The target is a bacterial DUF6998 domain-containing protein.

Target sequence: MSITIPEAVKQMLAIVELLCKTYPKKRFTLDGRLVGDIGEVPVEEAYDLTLFEDITKHHDAECSDGRLVQVTATMKKTLTFPADHVPHYYLGVLVGADGTFLEVFNGAGAILQEAVKGRNKAPKSSLHSISVASLRKLQSKVAEQDRIPLRSNKRVQSMRDTYPVDQHA

Starting binder sequence: QDEETRERLYEEMEEVVKERAKQGEDRFEAGLEFAQKNVDDPKMLLRLGNRAQYLPVQYPGEGDPPENRAKLLEVVKERAKQ

A model of the two together, with the target as the first chain:
């Protein structure tokens, strides 16, 4: 017996909707480790990445060219990355209610480090949080050669294709 | 086999870079020099070079300056001509 990621997401959201109706004082959401794992599966299939099995590593994956990559997924409007180290490369994706994903950010972690550096103080938790909208704007700073490549004959829709970014020359 | 060789080289590079950094050398330059001396294949050179580019990232004031990336790509390009 097997299930696809899109079908699994559809069923889980249906259950979440029922929970919210049954217990209206609570806000049930899909997030955390489950959403991260759901995002990592199609990412490994679509990108030139191999996921590490060892959860003690600072990165989730390695590109075939040796680049270390942090992979993060959300069904909300924010993504996170570690506050206690800088990922070499970062791939953030947005998982939709239909179980498909959009690329939000693909590039060097140094760009993320620079974005949070202006916050004037260390974060109060082990994670920085950054909006999907901000990540989309930062993507314009990433040269094509610095993006983690797709596997042959794969395509991934980006947030630019769905949510145009206002850009000034 | 090839994966084991790659992991061994990563570990050796990290140890060499750690020691040379104690002596005041730049971490990226030390790692790139190690890679150039220990591999002939441009693809493996890029793999080691990308890891060498990450070595300074965790250190304040070192980071990942664009000059490091540019130098890595030029070195790999030059090796590919040979």
């Amino acid at each position: 017996m097997s299930i696809t990621i899109p079908e699994a997401v559809k069923q889980m959201l249906a259950i979440v909707e029922l929970l919210c109706k049954t217990y209206p004082k609570k806000r049930f959401t899909l997030d955390g480790r489950l959403v991260g794992d759901i995002g990592e599966v199609p990412v490994e299939e679509a990108y030139d990445l191999t996921l590490f099995e060892d959860i003690t590593k600072h990165h989730d994956a390695e590109c075939s060219d040796g680049r270390l990559v942090q992979v993060t997924a959300t069904m909300k409007k924010t993504l996170t990355f570690p506050a206690d180290h800088v990922p070499h490369y970062y791939l953030g994706v947005l998982v939709g209610a239909d179980g498909t994903f959009l690329e939000v950010f693909n590039g060097a972690g140094a760009i993320l480090q620079e974005a949070v550096k202006g916050r004037n103080k260390a974060p109060k938790s082990s994670l920085h949080s950054i909006s999907v909208a901000s990540l989309r704007k930062l993507q314009s700073k990433v040269a094509e050669q610095d993006r983690i490549p797709l596997r042959s004959n794969k395509r991934v829709q980006s947030m630019r294709d769905t949510y145009p970014v206002d850009q000034h020359a | 086999q090839d994966e084991e060789t790659r992991e061994r080289l990563y570990e050796e590079m990290e140890e060499v870079v750690k020691e040379r950094a104690k002596q005041g050398e730049d971490r990226f330059e030390a790692g790139l020099e190690f890679a150039q001396k220990n591999v002939d294949d441009p693809k493996m050179l890029l793999r080691l070079g990308n890891r060498a580019q990450y070595l300074p990232v965790q250190y304040p004031g070192e980071g990942d300056p664009p000059e490091n990336r540019a130098k890595l790509l030029e070195v790999v390009k030059e090796r590919a001509k040979q």

Every structure and outcome here is a computed prediction, not a laboratory measurement.

## Trial 1: L46D

The starting binder is the first template, the design each mutant is compared with. Its L46, in helix 3, rests against the target's D65. Does L46D leave the target bound more firmly?

Result: No, predicted binding is far weaker, and no reliable complex emerges. Aspartate probably loses leucine's close fit, and it may also be repelled by D65.

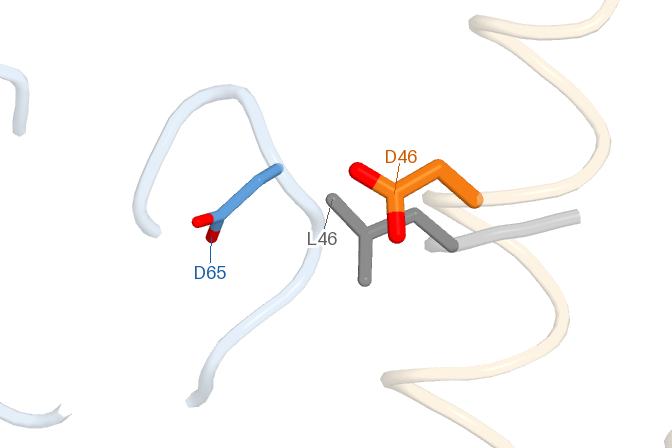
L46D beside the target's D65, with the old side chain in gray, the new one in orange and target residues in blue. Here and below, any dashes link polar atoms that lie close in one sampled model; the text goes by what most predictions agree on, which may be fewer bonds.

## Trial 2: Y54Q/Q58R

The binder's Y54, in helix 3, lies against the target's H59, L68 and H88, while its Q58 has no steady partner. Would swapping the template for Y54Q/Q58R improve predicted binding?

Result: No, it is a large setback, with no dependable placement on the target. Losing a broad aromatic ring is a plausible cause, though the two mutations cannot be judged separately.

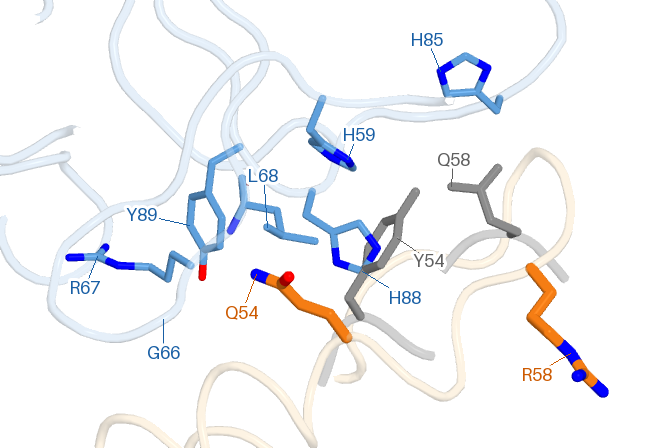
Y54Q/Q58R, with target residues including H59, L68, H85 and H88.

## Trial 3: R47N/N50L

In helix 3, the binder's R47 hydrogen-bonds to the backbone of target S64 and leans on D65. Its N50 hydrogen-bonds to the D65 backbone and touches R67. Is R47N/N50L predicted to be affinity-enhancing, affinity-reducing or neutral?

Result: Strongly affinity-reducing in the prediction, which leaves the binding position uncertain. Asparagine lacks arginine's reach and leucine's side chain cannot hydrogen-bond, so either could undo the grip on this target loop.

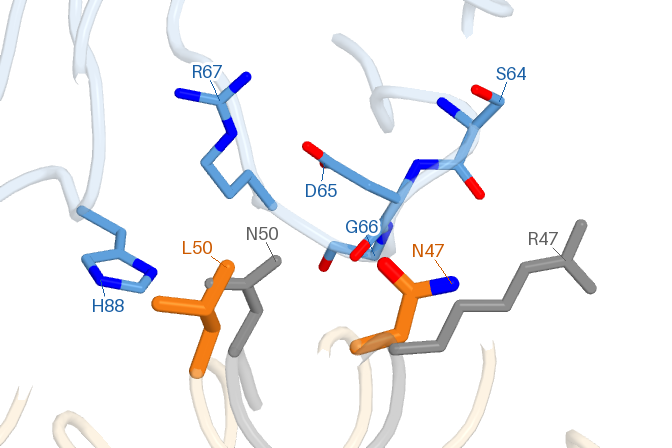
R47N/N50L laid onto the template's pose, near the target's S64, D65 and R67.

## Trial 4: L46R

Would you expect L46R, which puts a positive charge in place of the leucine touching target D65, to loosen the binder's hold?

Result: Yes, the predicted hold loosens. R46 still rests on D65 but forms no salt bridge. With both charges faring worse than leucine, a compact nonpolar fit seems to matter more here than charge pairing.

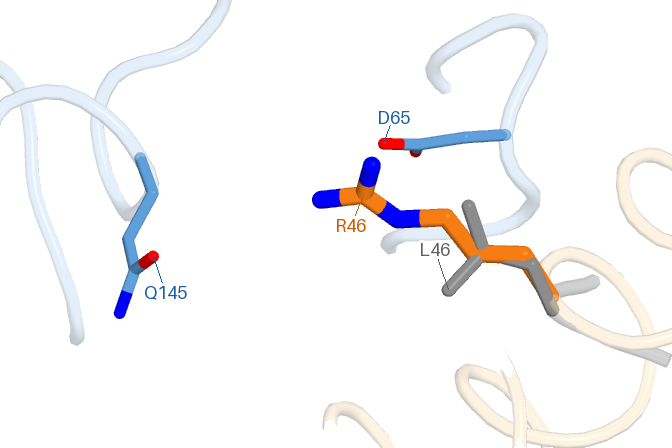
L46R with the target's D65 and Q145.

## Trial 5: L46Y

L46Y offers the target's D65 an aromatic ring where the binder's leucine sits. Is it an improvement or a regression in predicted binding?

Result: A large regression, with no trustworthy bound structure. The rigid ring may be too bulky for a spot that leucine's shape suits.

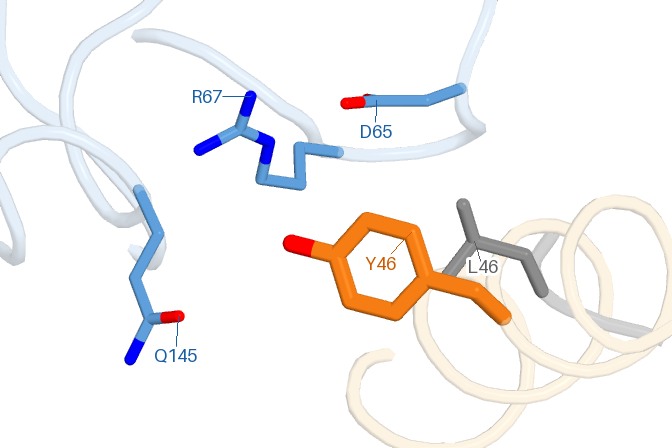
L46Y with the target's D65, R67 and Q145.

## Trial 6: R51T/Y54N

The binder's R51, in helix 3, forms a salt bridge with target E62, hydrogen-bonds to the G66 backbone and touches L68. One turn along, Y54 covers the target's H59, L68 and H88. Is the binder improved by R51T/Y54N?

Result: It appears not; predicted binding worsens greatly and no convincing complex forms. The shorter side chains probably leave L68 uncovered and E62 short of a charged partner, but neither mutation can be blamed alone.

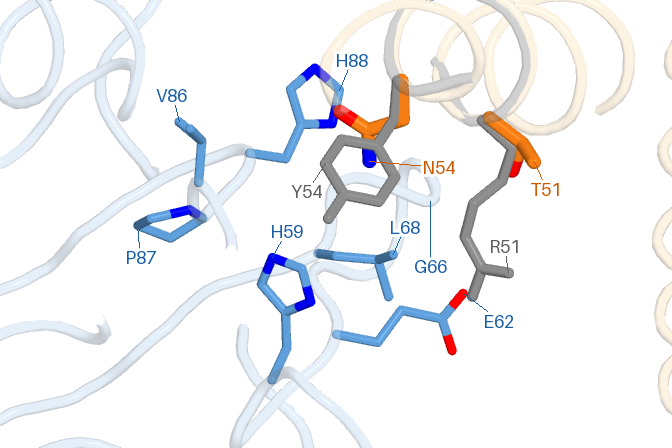
R51T/Y54N laid onto the template's pose, with target residues including H59, E62, L68 and H88.

## Trial 7: R69Q

In helix 4, the binder's R69 makes a salt bridge with target D146 but also sits near the like-charged R67. Does R69Q give a firmer predicted hold than the template?

Result: No, a far weaker one, with no dependable docking. Neutral glutamine gives up both the attraction and the repulsion, which suggests that the bridge to D146 outweighs the cost of lying near R67.

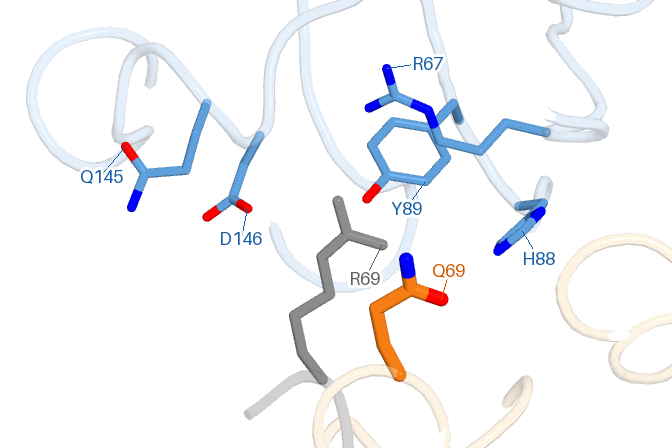
R69Q with target residues including R67, Q145 and D146.

## Trial 8: Y54F

Y54F removes only the hydroxyl from the binder ring that contacts the target's H59, L68 and H88. Would this variant improve on the template's predicted binding?

Result: No, it is a major setback. F54 keeps H88 but loses H59 and L68. An aromatic ring alone seems insufficient, and the hydroxyl may supply reach or help seat the ring in these partly polar surroundings.

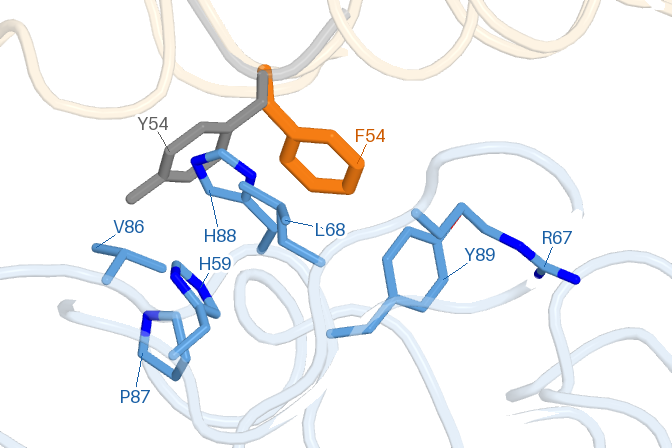
Y54F with target residues including H59, L68 and H88.

## Trial 9: Q53D

The binder's Q53, in helix 3, only grazes the target's H88 and Y89. Should Q53D be classed as enhancing, reducing or leaving unchanged the predicted affinity?

Result: Strongly enhancing, and Q53D becomes the template. D53 rests against H88 and hydrogen-bonds to it. A short carboxylate is a good acceptor for a histidine NH, which likely explains the gain.

The interface shifts elsewhere too. The binder's R47 gains a salt bridge to target E62, while R6, E7 and Y10 in helix 1 no longer engage E62. That removes a salt bridge and a hydrogen bond, but also E7's repulsion. The binder's D64 and R69 now press on the target's A110 and D146, respectively.

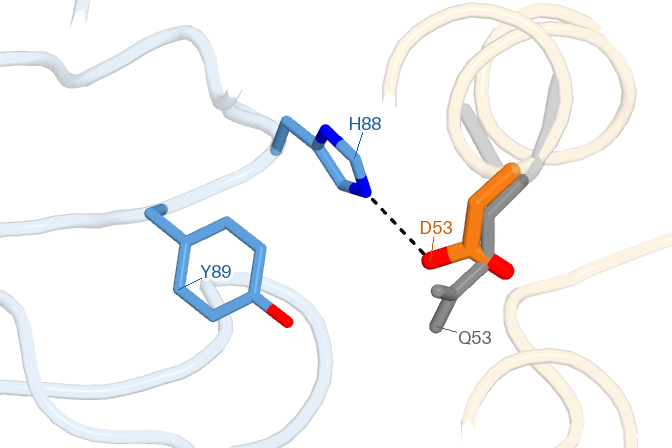
Q53D with the target's H88 and Y89.

## Trial 10: D53N

The template's D53 touches and hydrogen-bonds to target H88. Would you expect D53N, similar in size but uncharged, to loosen the hold?

Result: Yes, the modelled hold loosens greatly. N53 only brushes H88. The binder's R47 loses its bridge to target E62, R6 regains one, and binder D64 leaves target A110. Since glutamine and asparagine both engage H88 poorly, the negative charge seems to matter beyond side-chain length.

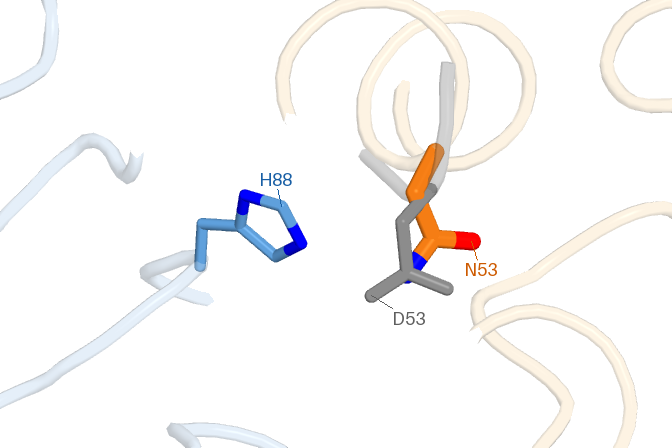
D53N beside the target's H88.

## Trial 11: L46K/Y54P

L46K/Y54P replaces both the binder leucine on target D65 and the tyrosine on H59, L68 and H88. For predicted binding, is this an improvement or a regression?

Result: A severe regression, with no credible bound arrangement. Proline removes the aromatic ring and may distort helix 3, while lysine may fit poorly, as arginine seemed to. Their shares cannot be separated.

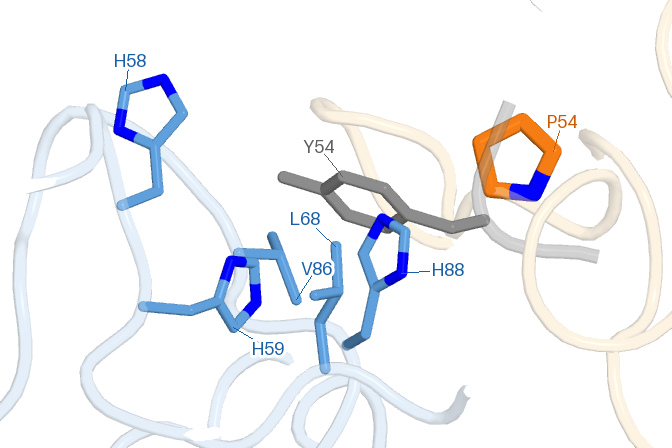
The Y54P mutation, with target residues including H59, L68 and H88.

## Trial 12: L46I/D64L

The binder's L46 rests on target D65, and its D64, in a loop, touches target A110. Is the binder improved by L46I/D64L?

Result: It appears not; computed binding is much worse. I46 hardly reaches D65, while L64 contacts both H88 and A110. The binder's Y54 gains a hydrogen bond to the target's V86 backbone, but R47 loses its bridge to E62. Isoleucine's different branching may spoil the fit, although L64 could also be responsible.

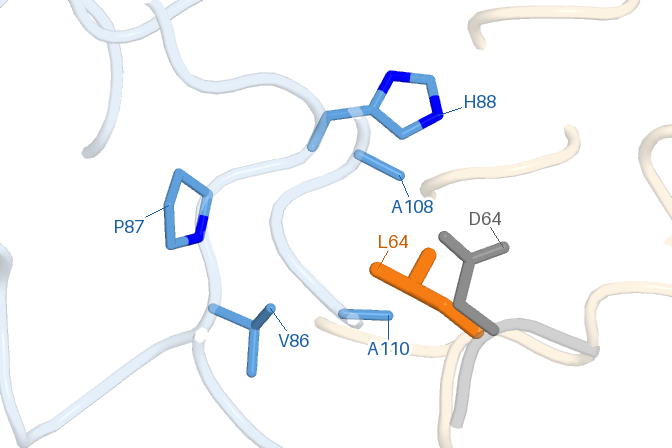
The D64L mutation, with target residues including H88 and A110.

## Trial 13: P56A/P66S

Neither P56 in the binder's helix 3 nor P66 in its helix 4 makes steady contact with the target. Does P56A/P66S leave the target bound more firmly?

Result: Yes, predicted binding is firmer, and this variant, which retains Q53D, becomes the template. Neither new residue has a steady target contact. However, the binder's N50 gains a backbone hydrogen bond to target H88, and Y54 now touches and hydrogen-bonds to H85. The hydrogen bond from R51 to the target's G66 backbone is lost, as is the packing of D64 on A110 and of R69 on D146.

Removing prolines may let the helices settle differently against the target, but neither mutation can be credited alone.

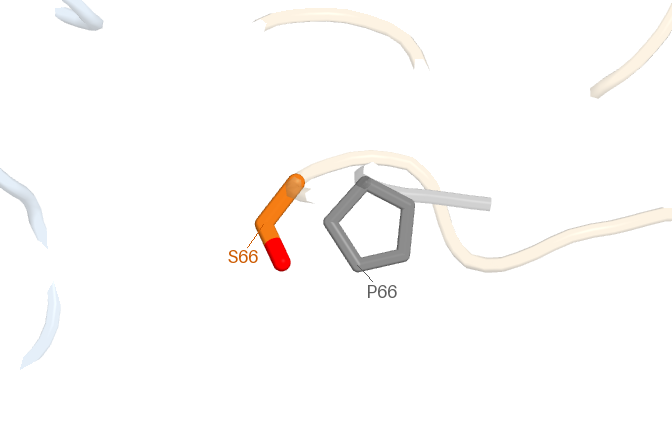
The P66S mutation, with no target residue close enough to be drawn.

## Trial 14: R47Y/R51Y

The binder's R47 and R51 both form salt bridges with target E62. R47 also hydrogen-bonds to the S64 backbone and touches D65 and G66, while R51 touches L68. Would swapping the template for R47Y/R51Y improve predicted binding?

Result: No, it is a large setback, and the binder finds no clear position. Tyrosines offer bulk but no positive charge, so losing both bridges to E62 is a likely cause.

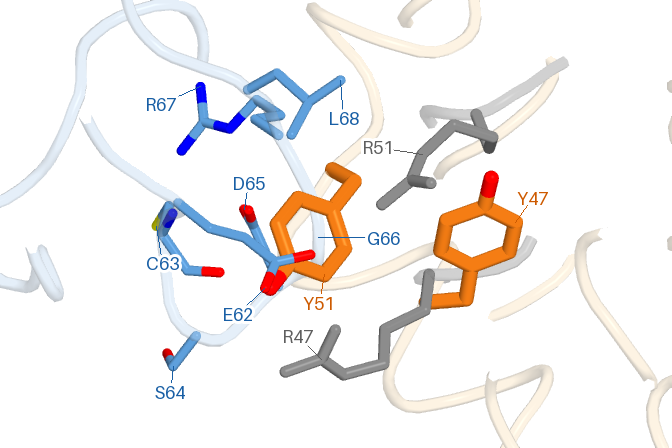
R47Y/R51Y laid onto the template's pose, with target residues including E62, S64, D65 and L68.

## Trial 15: V57S

In helix 3, the binder's V57 makes a nonpolar contact with target V86. Is V57S predicted to be affinity-enhancing, affinity-reducing or neutral?

Result: About neutral in the prediction, so the template keeps V57. S57 only skims V86 and H88. The binder's S66 gains a hydrogen bond to target D146, while R69 loses its salt bridge there and R47 stops leaning on D65. The valine contact may contribute little, or the new bond may offset the losses.

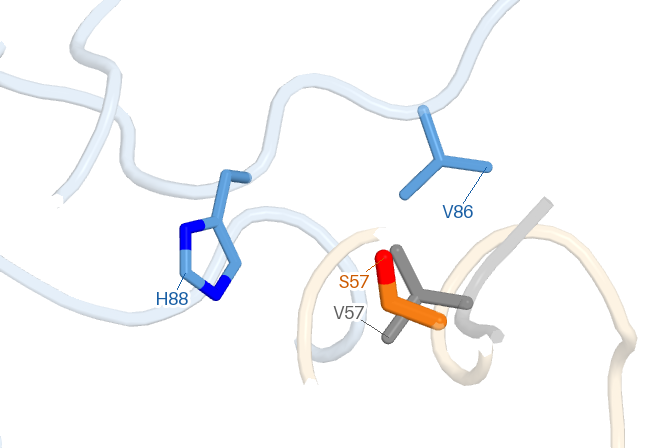
V57S with the target's V86 and H88.

## Trial 16: D53N

With P56A/P66S in place, the binder's D53 still touches and hydrogen-bonds to target H88. Would you expect D53N to loosen this template's hold?

Result: Yes, the predicted hold loosens, though less sharply than in trial 10. N53 makes only slight contact with H88. The binder also loses N50's backbone hydrogen bond to H88 and P65's contact with target A110. Seeing a loss in both backgrounds strengthens the inference that H88 favors a carboxylate.

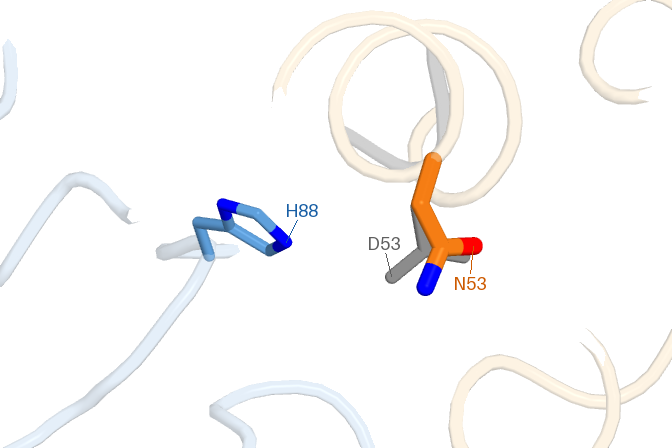
D53N in the P56A/P66S background, beside the target's H88.

## Trial 17: N50Q/V57W

The binder's N50 hydrogen-bonds to the backbone of target D65, touches R67 and H88, and bonds to H88 through its own backbone. Its V57 rests on target V86. Is N50Q/V57W an improvement or a regression in predicted binding?

Result: A large regression. Q50 touches G66 and R67 but makes neither hydrogen bond. W57 lies on H88 and A110 instead of V86, and the binder's R69 again presses on D146. Glutamine may be too long to keep asparagine's bonds, or tryptophan may crowd H88; the pair does not reveal which.

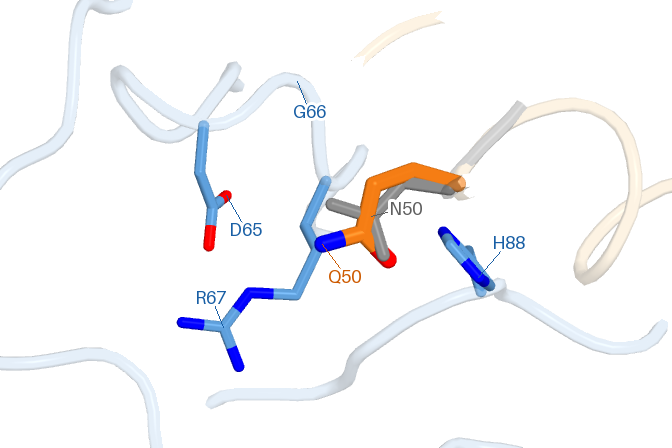
The N50Q mutation with the target's D65, G66, R67 and H88.

## The final design and what the target favors

The best design is the trial 13 template, carrying Q53D/P56A/P66S. Its interface is confidently modelled, and its predicted binding is far better than the starting binder's.

Final binder sequence: QDEETRERLYEEMEEVVKERAKQGEDRFEAGLEFAQKNVDDPKMLLRLGNRADYLAVQYPGEGDPSENRAKLLEVVKERAKQ

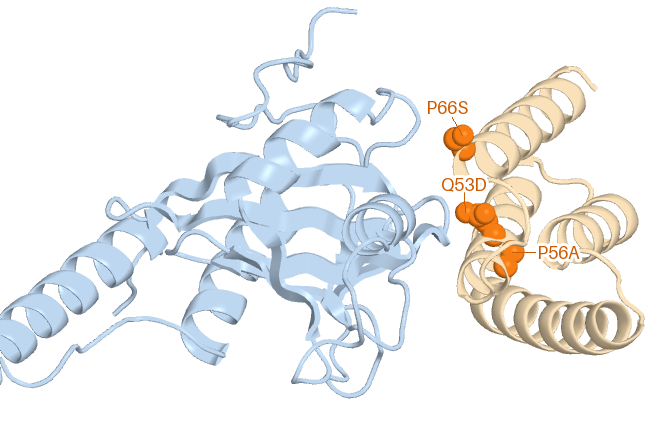
The final complex, with the target in pale blue, the binder in pale orange and the side chains that differ from the start as orange spheres.

The predictions favor an interface carried by the binder's helix 3. Single mutations support aspartate at 53 to hydrogen-bond with target H88, tyrosine at 54 against H59, L68, H85 and H88, and leucine at 46 against D65. In helix 4, they support arginine at 69, which pairs with target D146.

Paired mutations suggest, less directly, keeping arginines at 47 and 51 for target E62, keeping asparagine at 50 for the D65 backbone and H88, and replacing the prolines at 56 and 66 with alanine and serine. Position 57 accepts valine or serine. In the final model, the binder's Q58 also hydrogen-bonds to the target's V86 backbone, P65 touches A110 and L73 touches Q145, though none of these is tested alone.

The predictions disfavor charged or aromatic replacements at 46, neutral amides at 53, and loss of the arginines facing E62 and D146. Even close substitutes, such as Y54F and D53N, weaken predicted binding.